User: How can a nanobody grip a site where hydrophobic strand residues lie among charged side chains? The target is a DUF3148 domain-containing protein from Cyanobacteriota.

Target: MSQSERIRVGDRVKILQPDYVAERMGVVVSPEELPGGQTTGRWIIQVDAEDILLSLTPQEFEVLS

Starting nanobody: AVQLQASGGGFVQPGGSLRLSCAASGFTFSLGFMGWFRQAPGKEREFVSSIRVRSGSTNYADSVKGRFTISRDNSKNTVYLQMNSLRAEDTATYYCAKGFDYGGGDPWHYWGQGTQVTVSS

Backbone model:
Amino acid sequence: MSQSERIRVGDRVKILQPDYVAERMGVVVSPEELPGGQTTGRWIIQVDAEDILLSLTPQEFEVLS
Amino acid sequence: AVQLQASGGGFVQPGGSLRLSCAASGFTFSLGFMGWFRQAPGKEREFVSSIRVRSGSTNYADSVKGRFTISRDNSKNTVYLQMNSLRAEDTATYYCAKGFDYGGGDPWHYWGQGTQVTVSS
């Protein structure tokens, strides 16, 4: 089993940015992709129980497990 | 992947109406914002209207207030821009966009291809 990938859709995360939702929990909903399918290196995170959607770099959240 | 498909542009006389559509695919449609922008030749792209998809809260540029209405249909993952009382200065390429509550400075991260609106007698 390859260990090359750390972030996956459905992963639960602790949010580090921005300040107004820092330390809140969330879920990875998708990688951010350009219209042609190329990824940006950012990830789309939904904050738990909120109508808040964040585009975050891997340094802006922690995957929980 | 998230994809945005704008349609509904065309040629119309002053005082006429058009309805633009932007079909979105991708599971994030119901969160964040959808918006419309336009760009006329030789001018910068400008904000037209936005809607927070879940709440339905809307915002409009002053130049279109009272004439344009943004709306959405969740069953079709589509937003609409109803454009009434069109004027020559509304002539532009219209773009739909998907935005986030946070994302590295510019909240508008996904853009559709444009649809041309031409208002002329």

Reply: It has to cover the hydrophobic surface while satisfying nearby charges and exposed backbone. Initially, binder CDR3 residues D101 and Y102 pair with the backbone of target L53 and S55. Numbering is sequential along each chain. Every structure and binding effect described here is computed, not measured.

User: Each variant builds on the best design so far, the incumbent. What about Y102->W? This tyrosine touches target P18 and L56 and hydrogen-bonds to E60.

Reply: It is predicted to be strongly deleterious, leaving no reliable pose. The larger indole probably cannot reproduce tyrosine's fit and hydroxyl bond.

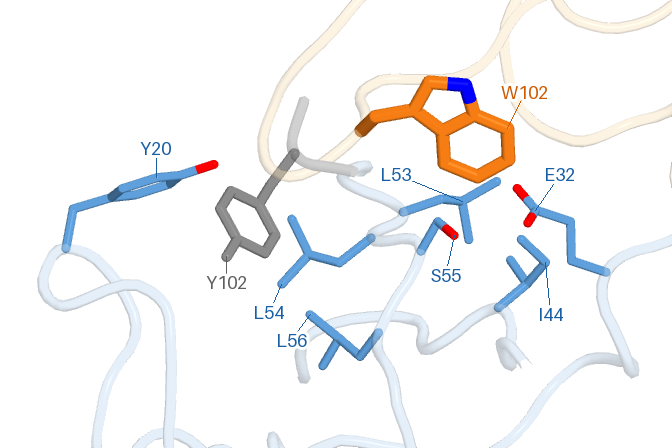
Y102->W near target L53, S55 and L56, with the old side chain gray, the new orange and target residues blue. In every panel, a dashed line is a polar contact in that particular model; the discussion ignores those that don't recur across predictions.

User: And G103->R, where CDR3 only grazes target R42 and S55?

Reply: This mutation is predicted to be beneficial and gives a new incumbent. Arginine lies against both residues and forms a salt bridge with target E32, apparently outweighing repulsion from R42 and the loss of binder H109's hydrogen bond to E32.

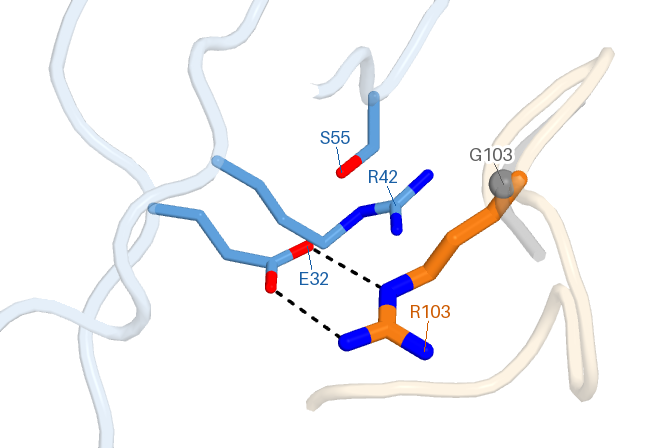
G103->R with target E32, R42 and S55.

User: In CDR2, R54 rests against target D51. What does R54->K do?

Reply: It is predicted to be neutral, so the incumbent stays. Lysine keeps the contact, suggesting that either positive side chain suits this acidic neighbor.

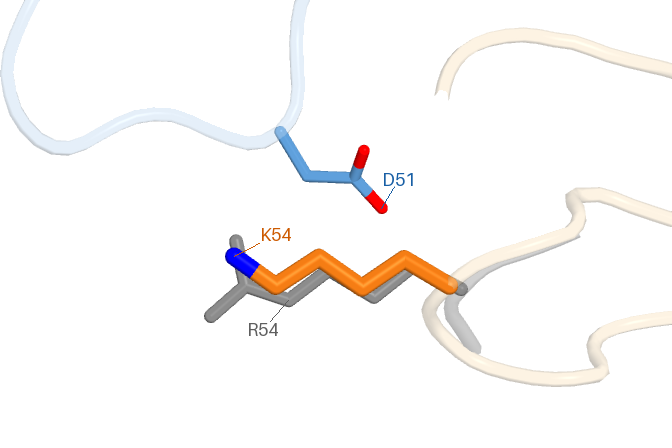
R54->K beside target D51.

User: How about F29->S + V53->W + R103->G? Binder F29 and V53 lack steady target contacts, while R103 bridges to target E32.

Reply: Together they are predicted to be strongly deleterious, with no dependable pose. Losing the bridge probably hurts, and the other mutations may distort CDR1 and CDR2.

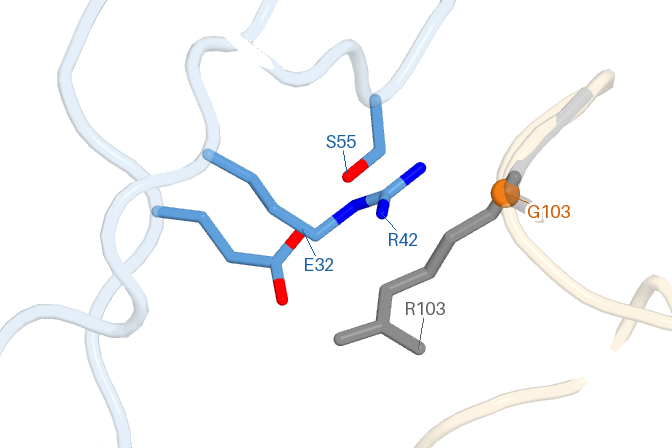
R103->G with target E32, R42 and S55.

User: And F29->V + G32->I + R54->G? Binder F29 has no steady partner, G32 skims target L53, and R54 meets target D51.

Reply: This variant is predicted to be strongly deleterious. It has no convincing placement, perhaps because CDR1 changes shape, but no single mutation can be blamed.

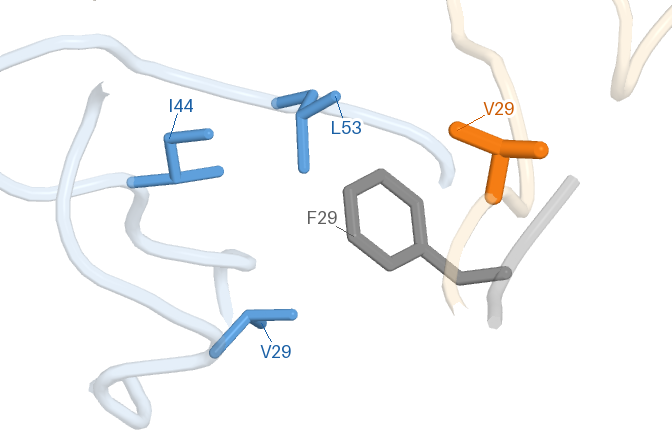
F29->V, overlaid on the incumbent's pose, near target V29, I44 and L53.

User: What about L31->Q + G32->D + R52->K? In CDR1, L31 touches target Q46 and L53, and G32 skims L53. In CDR2, R52 bonds to target D51's backbone and charged group.

Reply: The combination is predicted to be deleterious. Glutamine shifts to target V29, aspartate still only skims L53, and lysine retains both D51 interactions. Placing polar groups beside hydrophobic L53 may cost more than new hydrogen bonds from binder S55 and S57 to D51 repay.

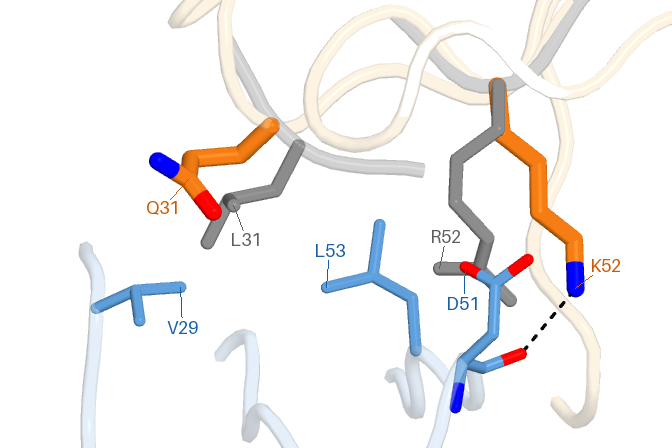
L31->Q + R52->K near target V29, D51 and L53, with the old binder overlaid on the new pose.

User: CDR3's F100 sits against target I44, L53 and S55. How does F100->I fare?

Reply: It is predicted to be strongly deleterious. Isoleucine keeps L53 and S55 but loses I44, probably because it lacks the ring's reach.

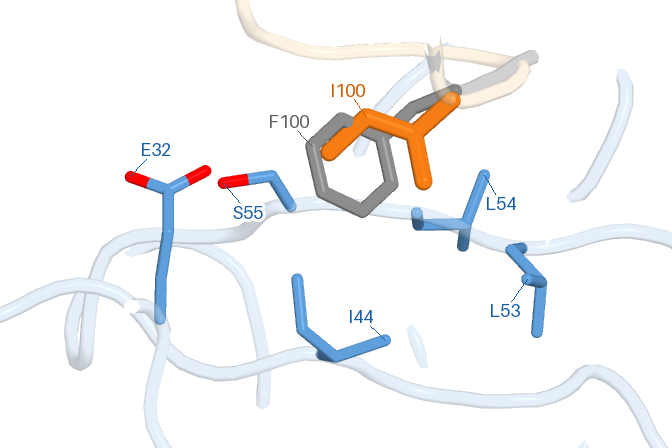
F100->I with target I44, L53 and S55.

User: And G104->W, at a CDR3 glycine that brushes target R42 and S55?

Reply: Tryptophan there is predicted to be strongly deleterious. No reliable pose emerges, so the loop may need glycine's small size or flexibility.

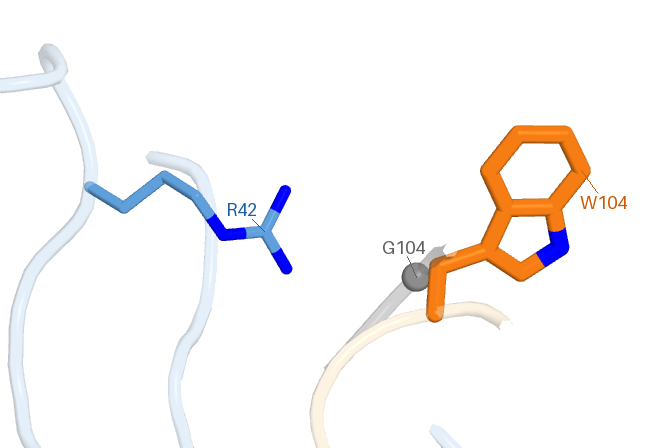
G104->W beside target R42.

User: What about F100->L, replacing the ring over target I44, L53 and S55?

Reply: Leucine is predicted to be strongly deleterious. It retains only L53, although binder Y102 and R103 gain packing against target L54 and E32, respectively. As with isoleucine, hydrophobicity without a broad ring seems insufficient.

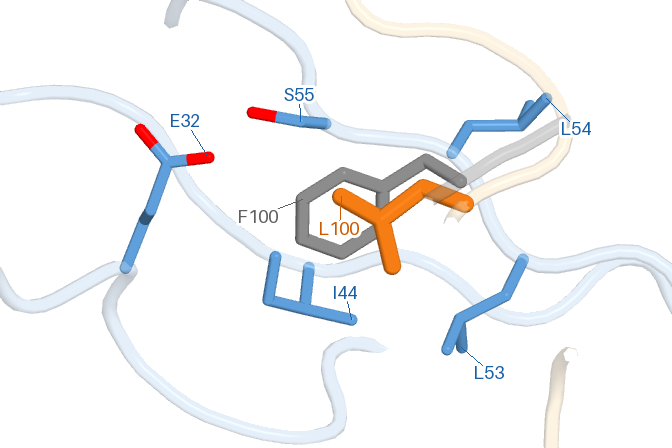
F100->L with target I44, L53 and S55.

User: And L31->Q + G32->Y + R103->Y? The CDR1 pair lies by target L53, and the arginine pairs with target E32.

Reply: These are jointly predicted to be strongly deleterious, with no trustworthy pose. Crowding in CDR1 and the missing positive charge could both contribute.

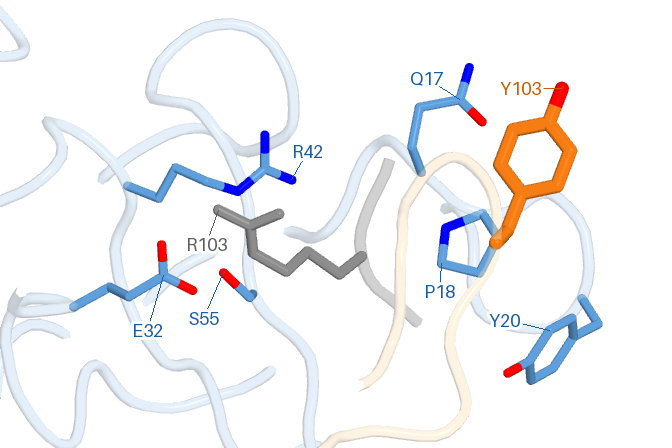
R103->Y, overlaid on the incumbent's pose, near target E32, R42 and S55.

User: Within CDR3, what of R103->F + G104->P + H109->R? Both R103 and H109 contact target E32, while G104 brushes target R42 and S55.

Reply: The set is predicted to be strongly deleterious and yields no credible complex. Proline may strain a loop already deprived of its salt bridge, though the effects cannot be separated.

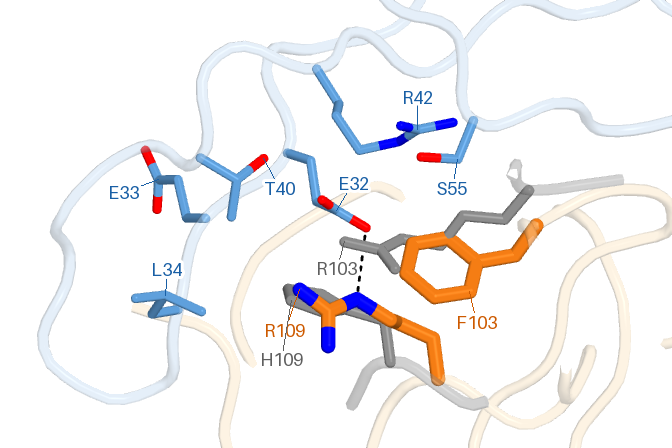
R103->F + H109->R near target E32, E33 and R42.

User: How does F100->Y do against the same target patch of I44, L53 and S55?

Reply: It is predicted to be beneficial, and Y100 joins R103 in the incumbent. Tyrosine keeps I44 and S55 but loses L53. The result fits a preference for a ring, but these contacts do not explain the gain.

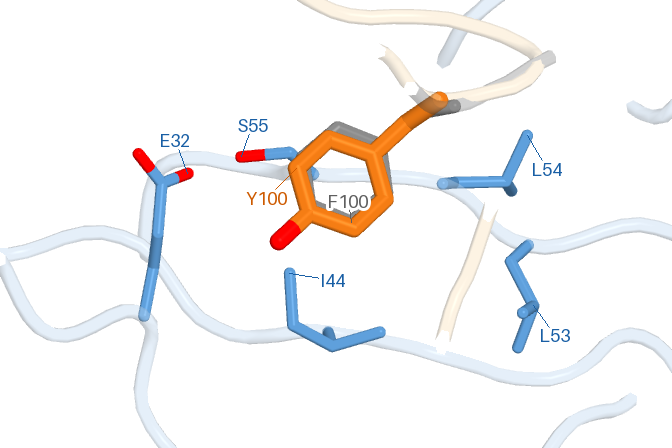
F100->Y with target I44, L53 and S55.

User: And R103->A, where arginine bridges to target E32 and leans on R42 and S55?

Reply: Alanine is predicted to be strongly deleterious. It loses the bridge and scarcely reaches R42 or S55. A new contact between binder F27 and target L34 apparently cannot compensate.

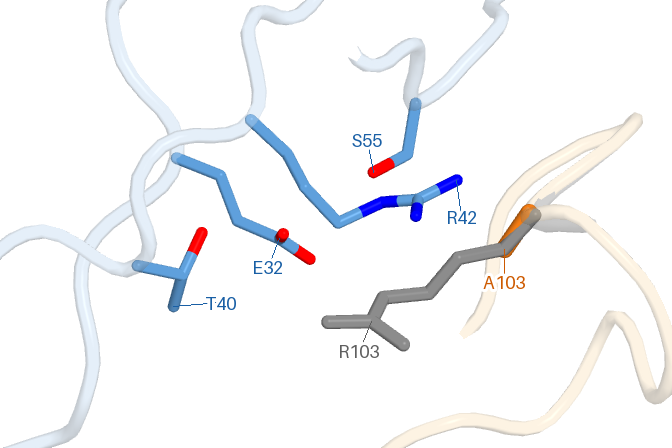
R103->A with target E32, R42 and S55.

User: What does R103->H do among those same neighbors?

Reply: It is predicted to be deleterious, though less so than alanine. Histidine preserves the packing and hydrogen-bonds to target E32, while binder D101 and Y102 gain contacts with target Y20 and L54, respectively. A mostly uncharged ring probably replaces the salt bridge only partly.

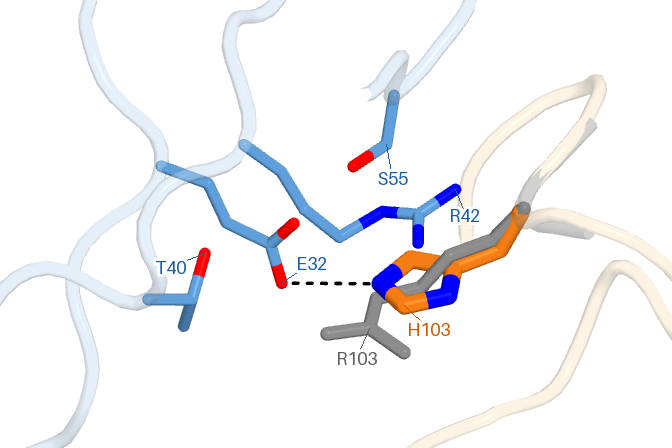
R103->H with target E32, R42 and S55.

User: And T28->L + Y100->F + Y110->G? CDR1's T28 grazes target S30, and Y100 covers target I44 and S55. CDR3's Y110 touches target L34 and hydrogen-bonds to E32.

Reply: This variant is predicted to be beneficial and becomes the incumbent. Leucine meets target V29 and I44, phenylalanine spans I44 and L53 through S55, and glycine makes no steady contact. Binder F27 also gains V29, while binder L31 gives up V29 and I44. Better hydrophobic coverage by CDR1 is a plausible reason, but no variant isolates it.

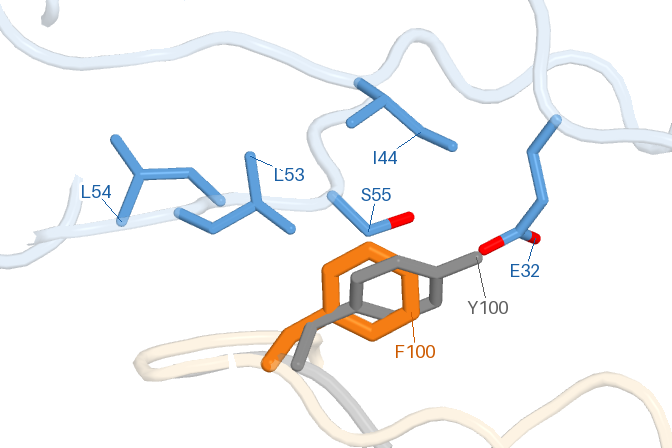
Y100->F with target I44, L53, L54 and S55.

User: What about F27->V + L28->I + Y102->N? The phenylalanine touches target V29 and S30, the leucine V29 and I44, and the tyrosine P18, L56 and E60.

Reply: The trio is predicted to be strongly deleterious, without a reliable pose. Packing may suffer in both CDR1 and CDR3, in unknown shares.

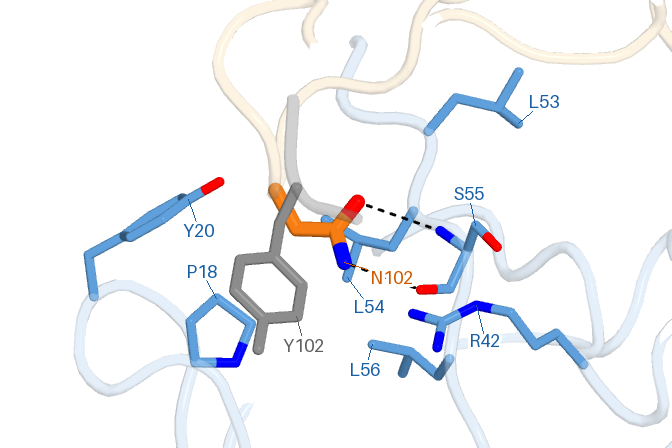
Y102->N near target P18, S55 and L56.

User: Which design ranks highest overall?

Reply: The one carrying T28->L + G103->R + Y110->G, which is predicted to be far better than the start.

Its sequence: AVQLQASGGGFVQPGGSLRLSCAASGFLFSLGFMGWFRQAPGKEREFVSSIRVRSGSTNYADSVKGRFTISRDNSKNTVYLQMNSLRAEDTATYYCAKGFDYRGGDPWHGWGQGTQVTVSS

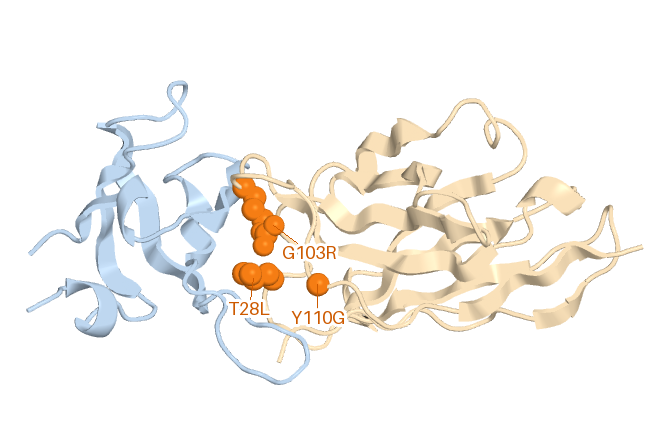
The final complex, with the target pale blue, the binder pale orange and side chains differing from the start as orange spheres.

User: What does this target want from a binder?

Reply: The predictions favor a CDR3 that pairs with the target strand through D101 and Y102, with that tyrosine also reaching target E60. They favor phenylalanine or tyrosine at binder position 100 over target I44, and arginine at 103 for target E32. Around this core, hydrophobic binder F27, L28 and L31 cover target V29, I44 and L53, while positive side chains at binder 52 and 54 meet target D51.

They disfavor leucine or isoleucine at binder 100, tryptophan at 102 or in place of G104, and removing the charge at 103. Every variant replacing binder G32 also ranks lower, although each carries other mutations, so the case for keeping that glycine is less certain.